Minibinder variants against bacterial 3-oxoacyl-ACP reductase

A loop tryptophan, just ahead of a largely hydrophobic strand and close to an alanine-bearing helix, marked this site on bacterial 3-oxoacyl-ACP reductase, an enzyme of fatty acid synthesis.

Target sequence: MDIVINNGGGPPPGPIAGADLEIIEKQFRPIVISQLEIANAFLPGMRERGWGRILIISSSGVIQPIPGLGISNTLRSSLLGWAKTLATEVASDGVTVNAIIPGRIHTDRVNSIDANAAKNQGVTVEEIVERSHATIPAGRYGSVAEFSKVAAFLVSDCASYITGGSVRVDGGYIRSI

Starting minibinder, 63 residues: QRDGKRLRRRRAFVHSEDTQDFDTFLKDLRAALMVQFGVAAEDLKTTRVNENIVIFRILEEIN

The predicted pose of the binder on its target:
């Protein structure tokens, strides 16, 4: 039985209005097609054995578009349509397909981003972190452990009736329903 | 693939918006999967397909 967690790379930042269509075409393969290819390779075995888990670690930008990430927002949203469609097709074979959507998860990269923002703005890192925390209803970053435990739950036997959905792990950051 | 045992393979892989943090996330996810499936480290194989995709293969005895 196989768990397939799709994780797409990042296209260049920029607005979507007037975006270079050749860049979008070039990025479609690594972000979208490669995910479909890998899932399709493992899916027949999952269905035959009557158990499988496909987990897509998405982006908050597919629900609340991130300014300046127009191509990313566009391409990653297509994976949710695929995931929902696939989930309904394969559910009777004991295969679940879900997305997990991170908010601001406290990692070394987030530490570096906050340090650079402090340097560029001429303020302390503590002030940057405080501002970032204030944008999150939980008042803090999530931990990698918190996020990883939800991901592990979604691919466990306990989540056998959860499919075609998305789970936000964001401390309430995304304001829409 | 062990003689004399009924085994079931389970695979998972992980999306990362941030490749720098991927190894940290995979480490914690691997530990959480071992708990969730009740398996030891040798029964949870990790295969990196590319910079963005990892497959977890989980071997467990079927009761």
């Amino acid at each position: 039985m196989d768990i397939v967690i799709n994780n797409g790379g990042g296209p260049p930042p920029g607005p979507i209005a007037g975006a270079d269509l050749e860049i979008i075409e070039k990025q479609f393969r690594p972000i979208v097609i490669s995910q479909l290819e890998i899932a399709n390779a493992f899916l027949p075995g999952m269905r035959e054995r009557g158990w499988g888990r496909i987990l897509i670690i998405s982006s908050s930008g597919v629900i609340q578009p991130i300014p300046g990430l127009g191509i990313s927002n566009t391409l990653r949203s297509s994976l949710l349509g695929w995931a929902k469609t696939l989930a309904t097709e394969v559910a009777s074979d004991g295969v679940t397909v879900n997305a997990i959507i991170p908010g601001r998860i406290h990692t070394d990269r987030v530490n570096s981003i906050d340090a650079n923002a402090a340097k560029n703005q001429g303020v302390t890192v503590e002030e940057i972190v405080e501002r970032s925390h204030a944008t999150i209803p939980a008042g803090r970053y999530g931990s990698v452990a918190e996020f990883s435990k939800v991901a592990a739950f979604l691919v466990s036997d306990c989540a056998s009736y959860i499919t075609g959905g998305s789970v936000r792990v964001d401390g309430g950051y995304i304001r829409s329903i | 693939q062990r003689d004399g045992k009924r085994l079931r393979r389970r695979r998972a892989f992980v999306h990362s918006e941030d490749t720098q943090d991927f190894d940290t996330f995979l480490k914690d996810l691997r530990a959480a999967l071992m708990v969730q499936f009740g398996v030891a480290a040798e029964d949870l194989k990790t295969t990196r397909v590319n910079e963005n995709i990892v497959i977890f293969r989980i071997l467990e005895e079927i009761n």

All structures and outcomes came from predictions of the interface, and none was checked by experiment. Each round's replacements were made in the running best binder and judged against it.

In round 1, F22G/N52R had essentially no predicted effect. Binder F22 had only grazed target N7, so glycine probably had little to lose, while position 52 traded contact with target N7 and G8 for G9. The starting design remained the running best.

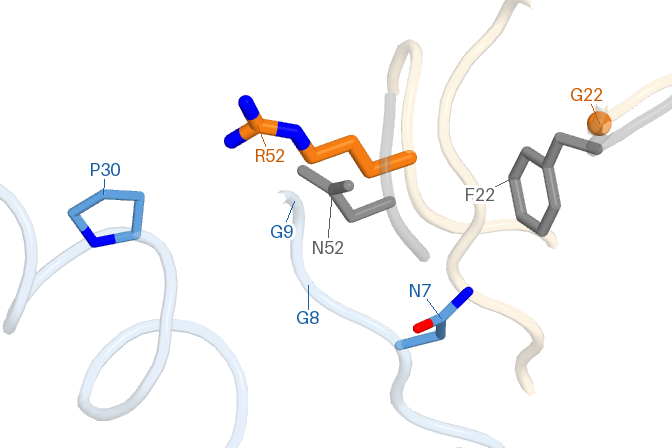
N52R and F22G near target N7, G8, G9 and P30, with old side chains gray, new ones orange and target residues blue. Here and below, any dashes link polar atoms that lie close in one sampled model; some don't hold up in repeat predictions, and the text doesn't count them.

Round 2, D21K/N52M, was predicted to destabilize the complex. Binder D21 had hydrogen-bonded to target T107 and the D108 backbone, and binder N52 had rested against target N7 and G8. Lysine cannot accept hydrogen bonds as aspartate does, but the variant could not be placed reliably, leaving the cause uncertain.

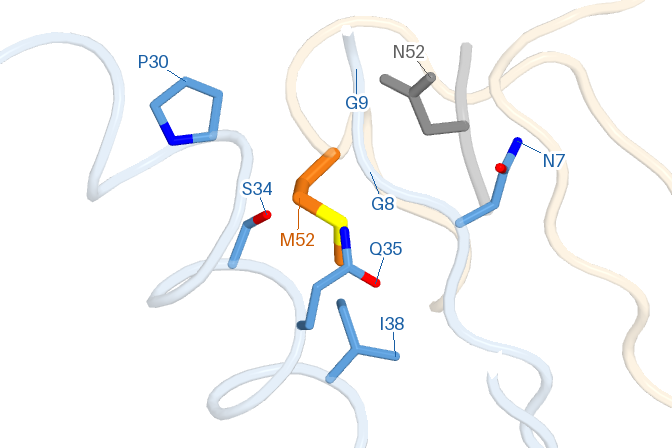
N52M laid onto the earlier pose, near target N7, G8, Q35 and I38.

For Q20P/Q36Y in round 3, the predicted effect was neutral. In a shifted pose, binder position 20 left target R109 for P102, I105 and F147, and the tyrosine added target F153 to A152 and S156. Binder R10 lost target M1 and W51, perhaps offsetting those gains.

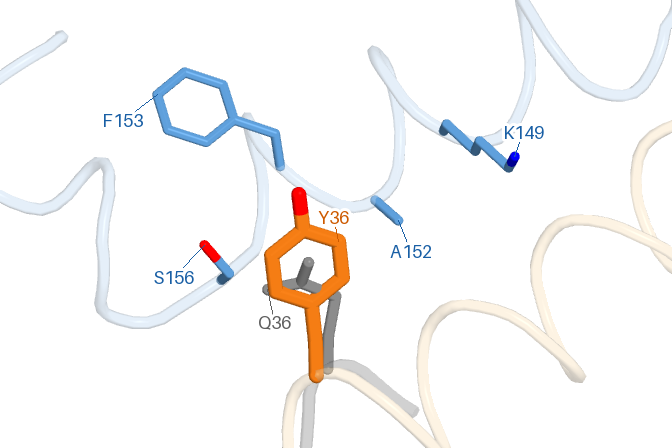
Q36Y beside target K149, A152, F153 and S156.

Round 4 tried T24V/L29G, with a negative predicted effect. Binder T24 had scarcely reached target V144, whereas binder L29 had covered target A151 and A152. No dependable pose emerged. Glycine removes hydrophobic bulk and tends to loosen a helix, making it the likelier cause.

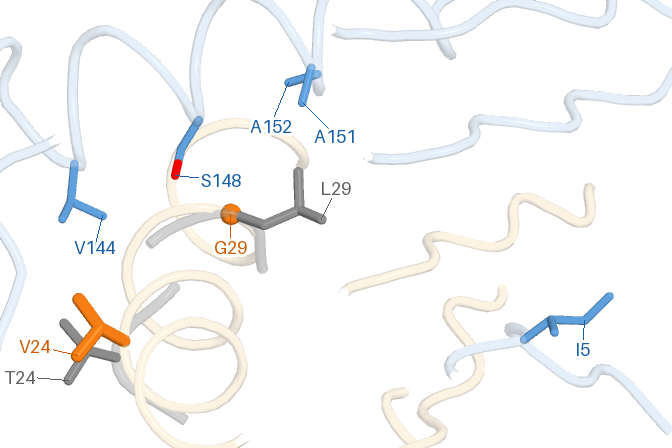
L29G and T24V with target V144, S148, A151 and A152.

R8L/S16T, in round 5, left predicted stability about the same. Binder R8 had been marginal to the interface, while S16 had touched target N7 and bonded to it through the backbone. Neither new residue held a steady contact, and the contacts did not explain why this cost so little.

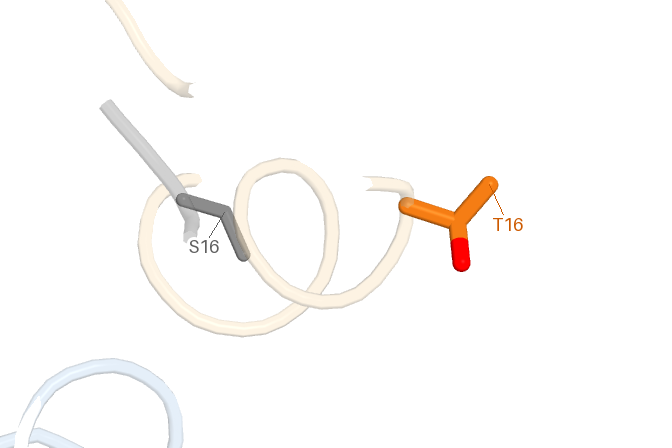
S16T, with the old binder laid onto the new pose and no target residue near enough to draw.

Round 6, E17Y/T24I, was predicted neither to stabilize nor to destabilize the complex. Binder E17 had touched target S58 and hydrogen-bonded to S59; tyrosine lay against target R76 and L79 instead, and isoleucine settled onto target V144. New packing may have balanced the lost hydrogen bonds. The starting design was still the running best.

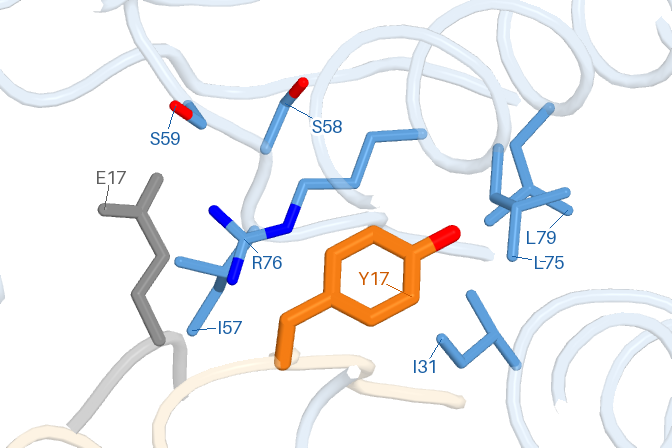
E17Y among target S58, S59, R76 and L79.

Round 7, R11M/D28H, was predicted to stabilize the complex greatly and became the running best. Binder R11 had formed a salt bridge with target D2 and backbone bonds with M1 and I3. Methionine instead lay against target F42 and M46, and as the pose shifted, the binder's first strand paired with target R53, L55 and I57. Binder H28 kept the aspartate's contact with target V144 and added A145. A flexible nonpolar side chain plausibly suited the patch at target F42, though neither replacement was tested alone.

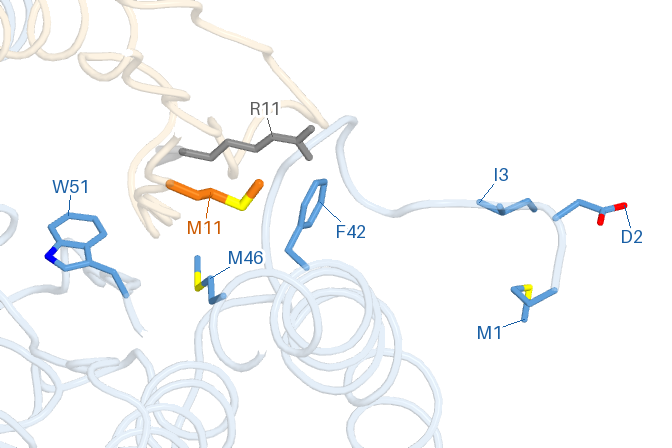
R11M with target M1, D2, I3, F42 and M46.

The predicted effect of V14I/F22H in round 8 was negative. Binder V14 had leaned on target L55 and I57, and binder F22 on that same I57. The isoleucine paired with target I5 and N7 in a shifted pose, and the histidine found no lasting partner. Losing hydrophobic cover over target I57 may have weakened the strand pairing.

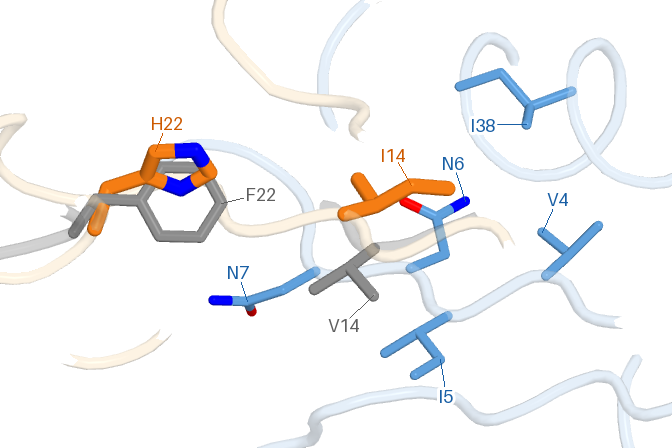
V14I and F22H near target I5, N6, N7 and I38, with the old binder laid onto the new pose.

In round 9, R10K/F13W was predicted to destabilize the complex. Lysine preserved the contact with target W51 and the salt bridge to D157. Tryptophan kept the backbone pairing but exchanged target I38 and F42 for V4 and W82, suggesting that the larger ring fitted less well than phenylalanine.

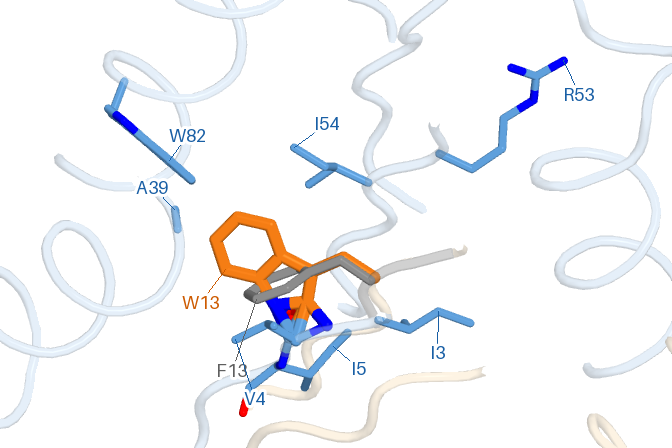
F13W among target V4, A39, I54 and W82.

A12K/F25L followed in round 10, and its predicted effect was strongly negative. Binder A12 had touched target V155. In the shifted pose, lysine took over the backbone bonds to target R53 and L55 previously made by binder F13, implying a slipped strand. Binder F25 had spanned target I57, F147, S148 and A151, of which leucine reached only F147. Either a long charged side chain in a small nonpolar space or the missing ring could have been responsible.

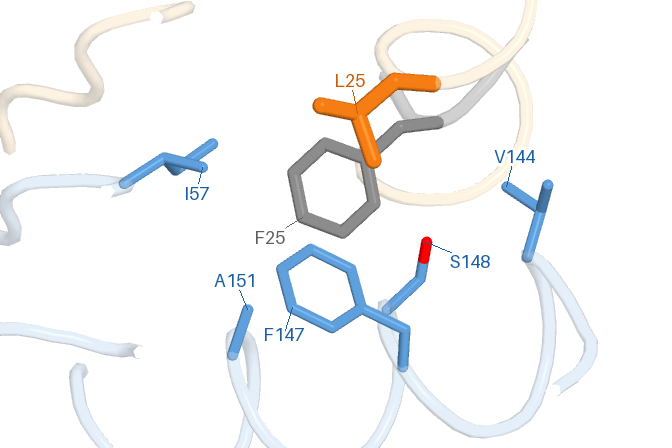
F25L facing target I57, F147, S148 and A151.

Round 11 brought H15I/N52F, whose predicted effect was positive, and both replacements joined the running best. Binder I15 gave up histidine's hydrogen bond to target Q35, kept the backbone pairing and contact with target I56, and reached W82. Isoleucine favors strands and probably suited these nonpolar neighbors. Binder F52 lay against target Q35 as asparagine had, while binder E17 gained target I56 and L79. The replacements' shares could not be separated.

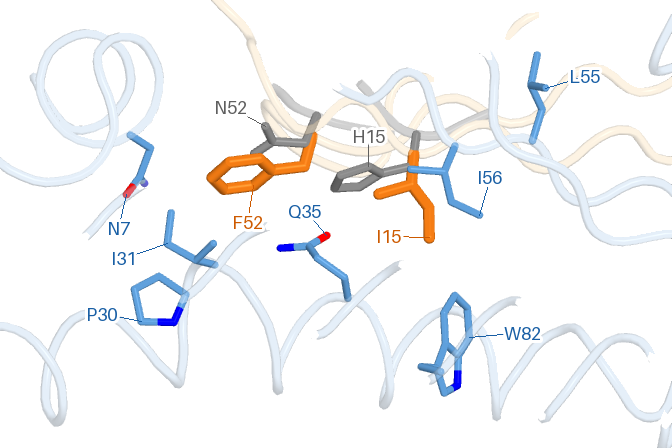
H15I and N52F with target Q35, L55, I56 and W82.

F37Q/I53M, in round 12, was predicted to destabilize the complex severely. Binder F37 had contacted target W51, V155 and S156, and glutamine retained only the serine. Methionine kept target Q35 and I38 and added V4, I5 and N6 as the pose moved. Those additions apparently did not make up for the lost aromatic packing, and may themselves have drawn the binder out of place.

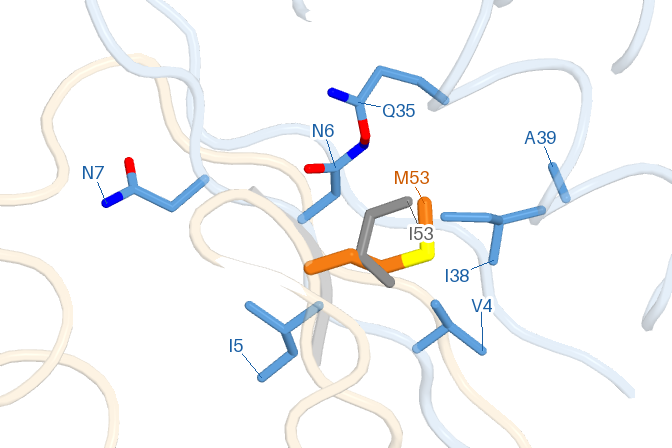
I53M near target V4, I5, N6, Q35 and I38.

Round 13, I15H/R57D, made no appreciable predicted difference and was not carried forward. The restored histidine hydrogen-bonded to target N7 in a shifted pose, leaving I56 and W82. Binder R57 had only brushed target F42, and aspartate made no steady contact. A new salt bridge from binder R9 to target D157 may have compensated, and the result cautioned against crediting isoleucine alone for round 11.

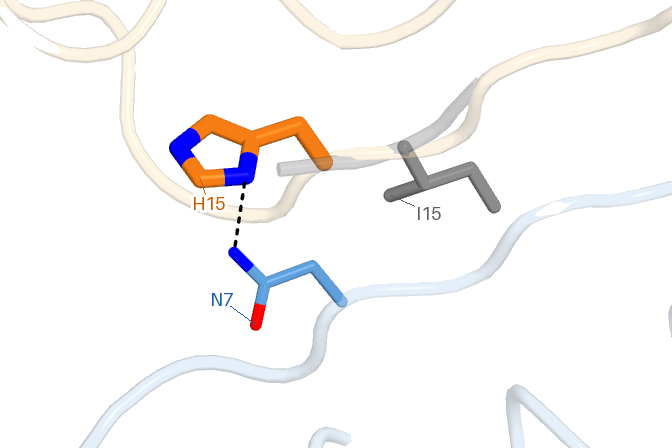
I15H beside target N7, with the old binder laid onto the new pose.

With Q20D/L33N in round 14 came a large negative predicted effect. Binder Q20 had hydrogen-bonded to target R109, and binder L33 had sat on target A152. The variant's placement was too uncertain to interpret. Since proline had been tolerated at position 20, albeit in the starting design, suspicion fell more on the polar asparagine in the helix's hydrophobic face.

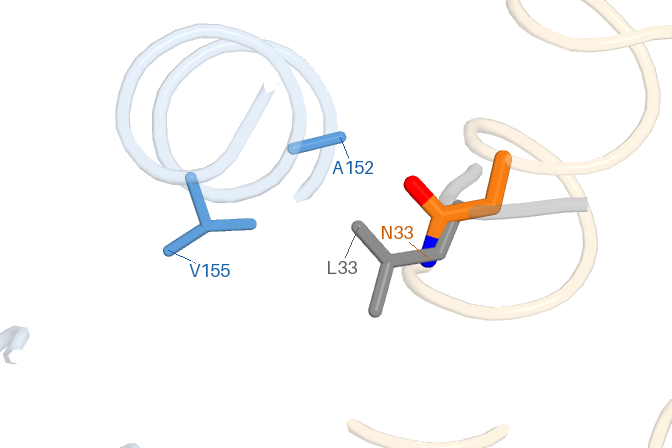
L33N opposite target A152 and V155.

Round 15, R9E/M11R, was predicted to destabilize the complex. Binder position 9 made little contact before or after. Arginine at 11 lost methionine's packing against target F42 and M46 and its backbone bond to R53, and brought a positive charge near target R49. This supported a role for methionine in round 7 without isolating it.

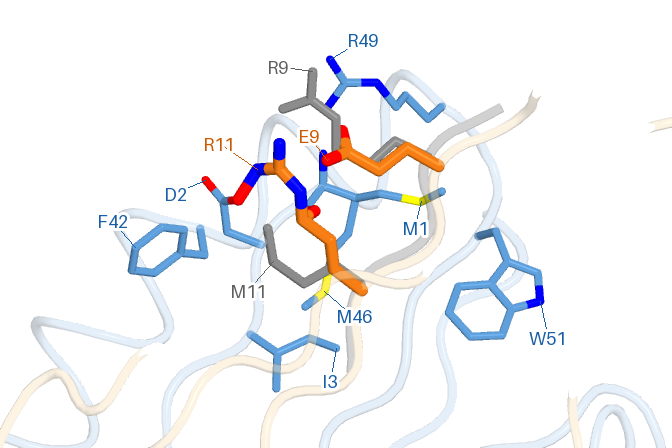
M11R and R9E near target F42, M46, R49 and W51.

In round 16, the predicted effect of E17D/F52L was strongly negative. Binder E17 had fitted among target I56, S58, R76 and L79, hydrogen-bonding to the serine. The shorter aspartate formed a salt bridge with target R109 in a different pose, and leucine lost phenylalanine's contact with target Q35. With the whole binder displaced, the cause was hard to assign.

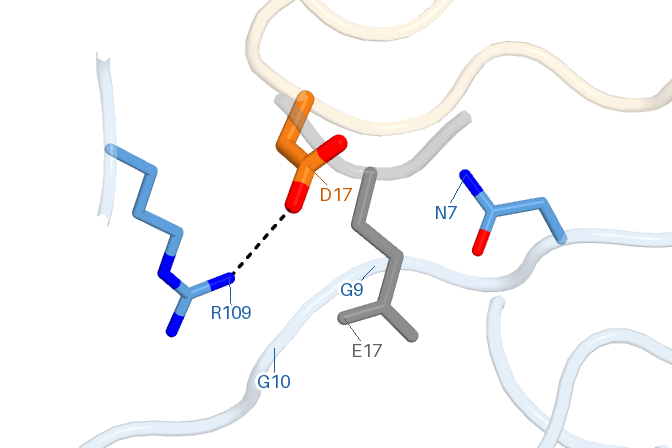
E17D near target N7, G9, G10 and R109, with the old binder laid onto the new pose.

Round 17, E17L/F52L, was predicted to destabilize the complex markedly. Binder L17 kept glutamate's packing and backbone bonds but not its hydrogen bond to target S58, and binder L52 still touched target Q35. The salt bridge from binder D18 to target R109 also disappeared. These polar losses may have mattered, but F52L was shared with round 16 and could have contributed to both results.

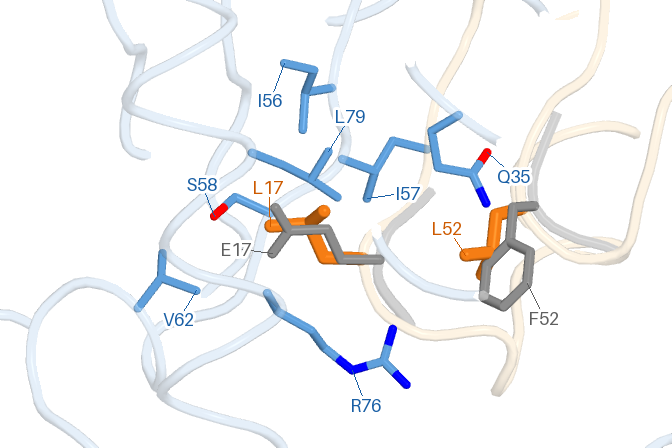
E17L and F52L with target Q35, I56, S58, R76 and L79.

The best design overall was that of round 11, carrying R11M/H15I/D28H/N52F. It had a confidently modelled interface and was predicted to form a far more stable complex than the start.

Final sequence: QRDGKRLRRRMAFVISEDTQDFDTFLKHLRAALMVQFGVAAEDLKTTRVNEFIVIFRILEEIN

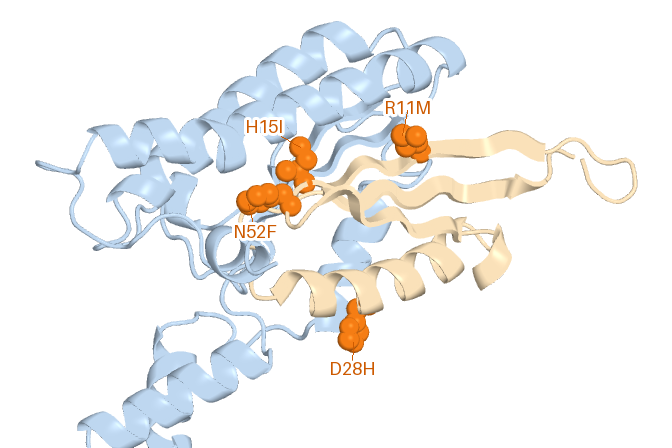
The final complex, with the target pale blue, the binder pale orange and side chains that differ from the start as orange spheres.

The predictions favored a binder strand paired with target R53, L55 and I57 and lined with nonpolar side chains: methionine at 11 for target F42 and M46, alanine at 12 for V155, phenylalanine at 13 for I38 and F42, valine at 14 for I57 and, less certainly, isoleucine at 15 for I56 and W82. They also favored a largely hydrophobic helix face, with binder F25, H28, L29 and L33 along the target helix from V144 to A152, and binder F37 against target W51. Around this core, the preferred design had glutamate at 17 bonding to target S58, aspartates at 18 and 21 pairing with target R109, and phenylalanine at 52 on target Q35.

Because replacements came in pairs, each positional preference remained an inference. The predictions disfavored variants with positive charge at binder positions 11, 12 or 21, extra bulk at 13 or 14, smaller or polar side chains at 25, 29, 33 or 37, or the combined loss of glutamate at 17 and the aromatic ring at 52.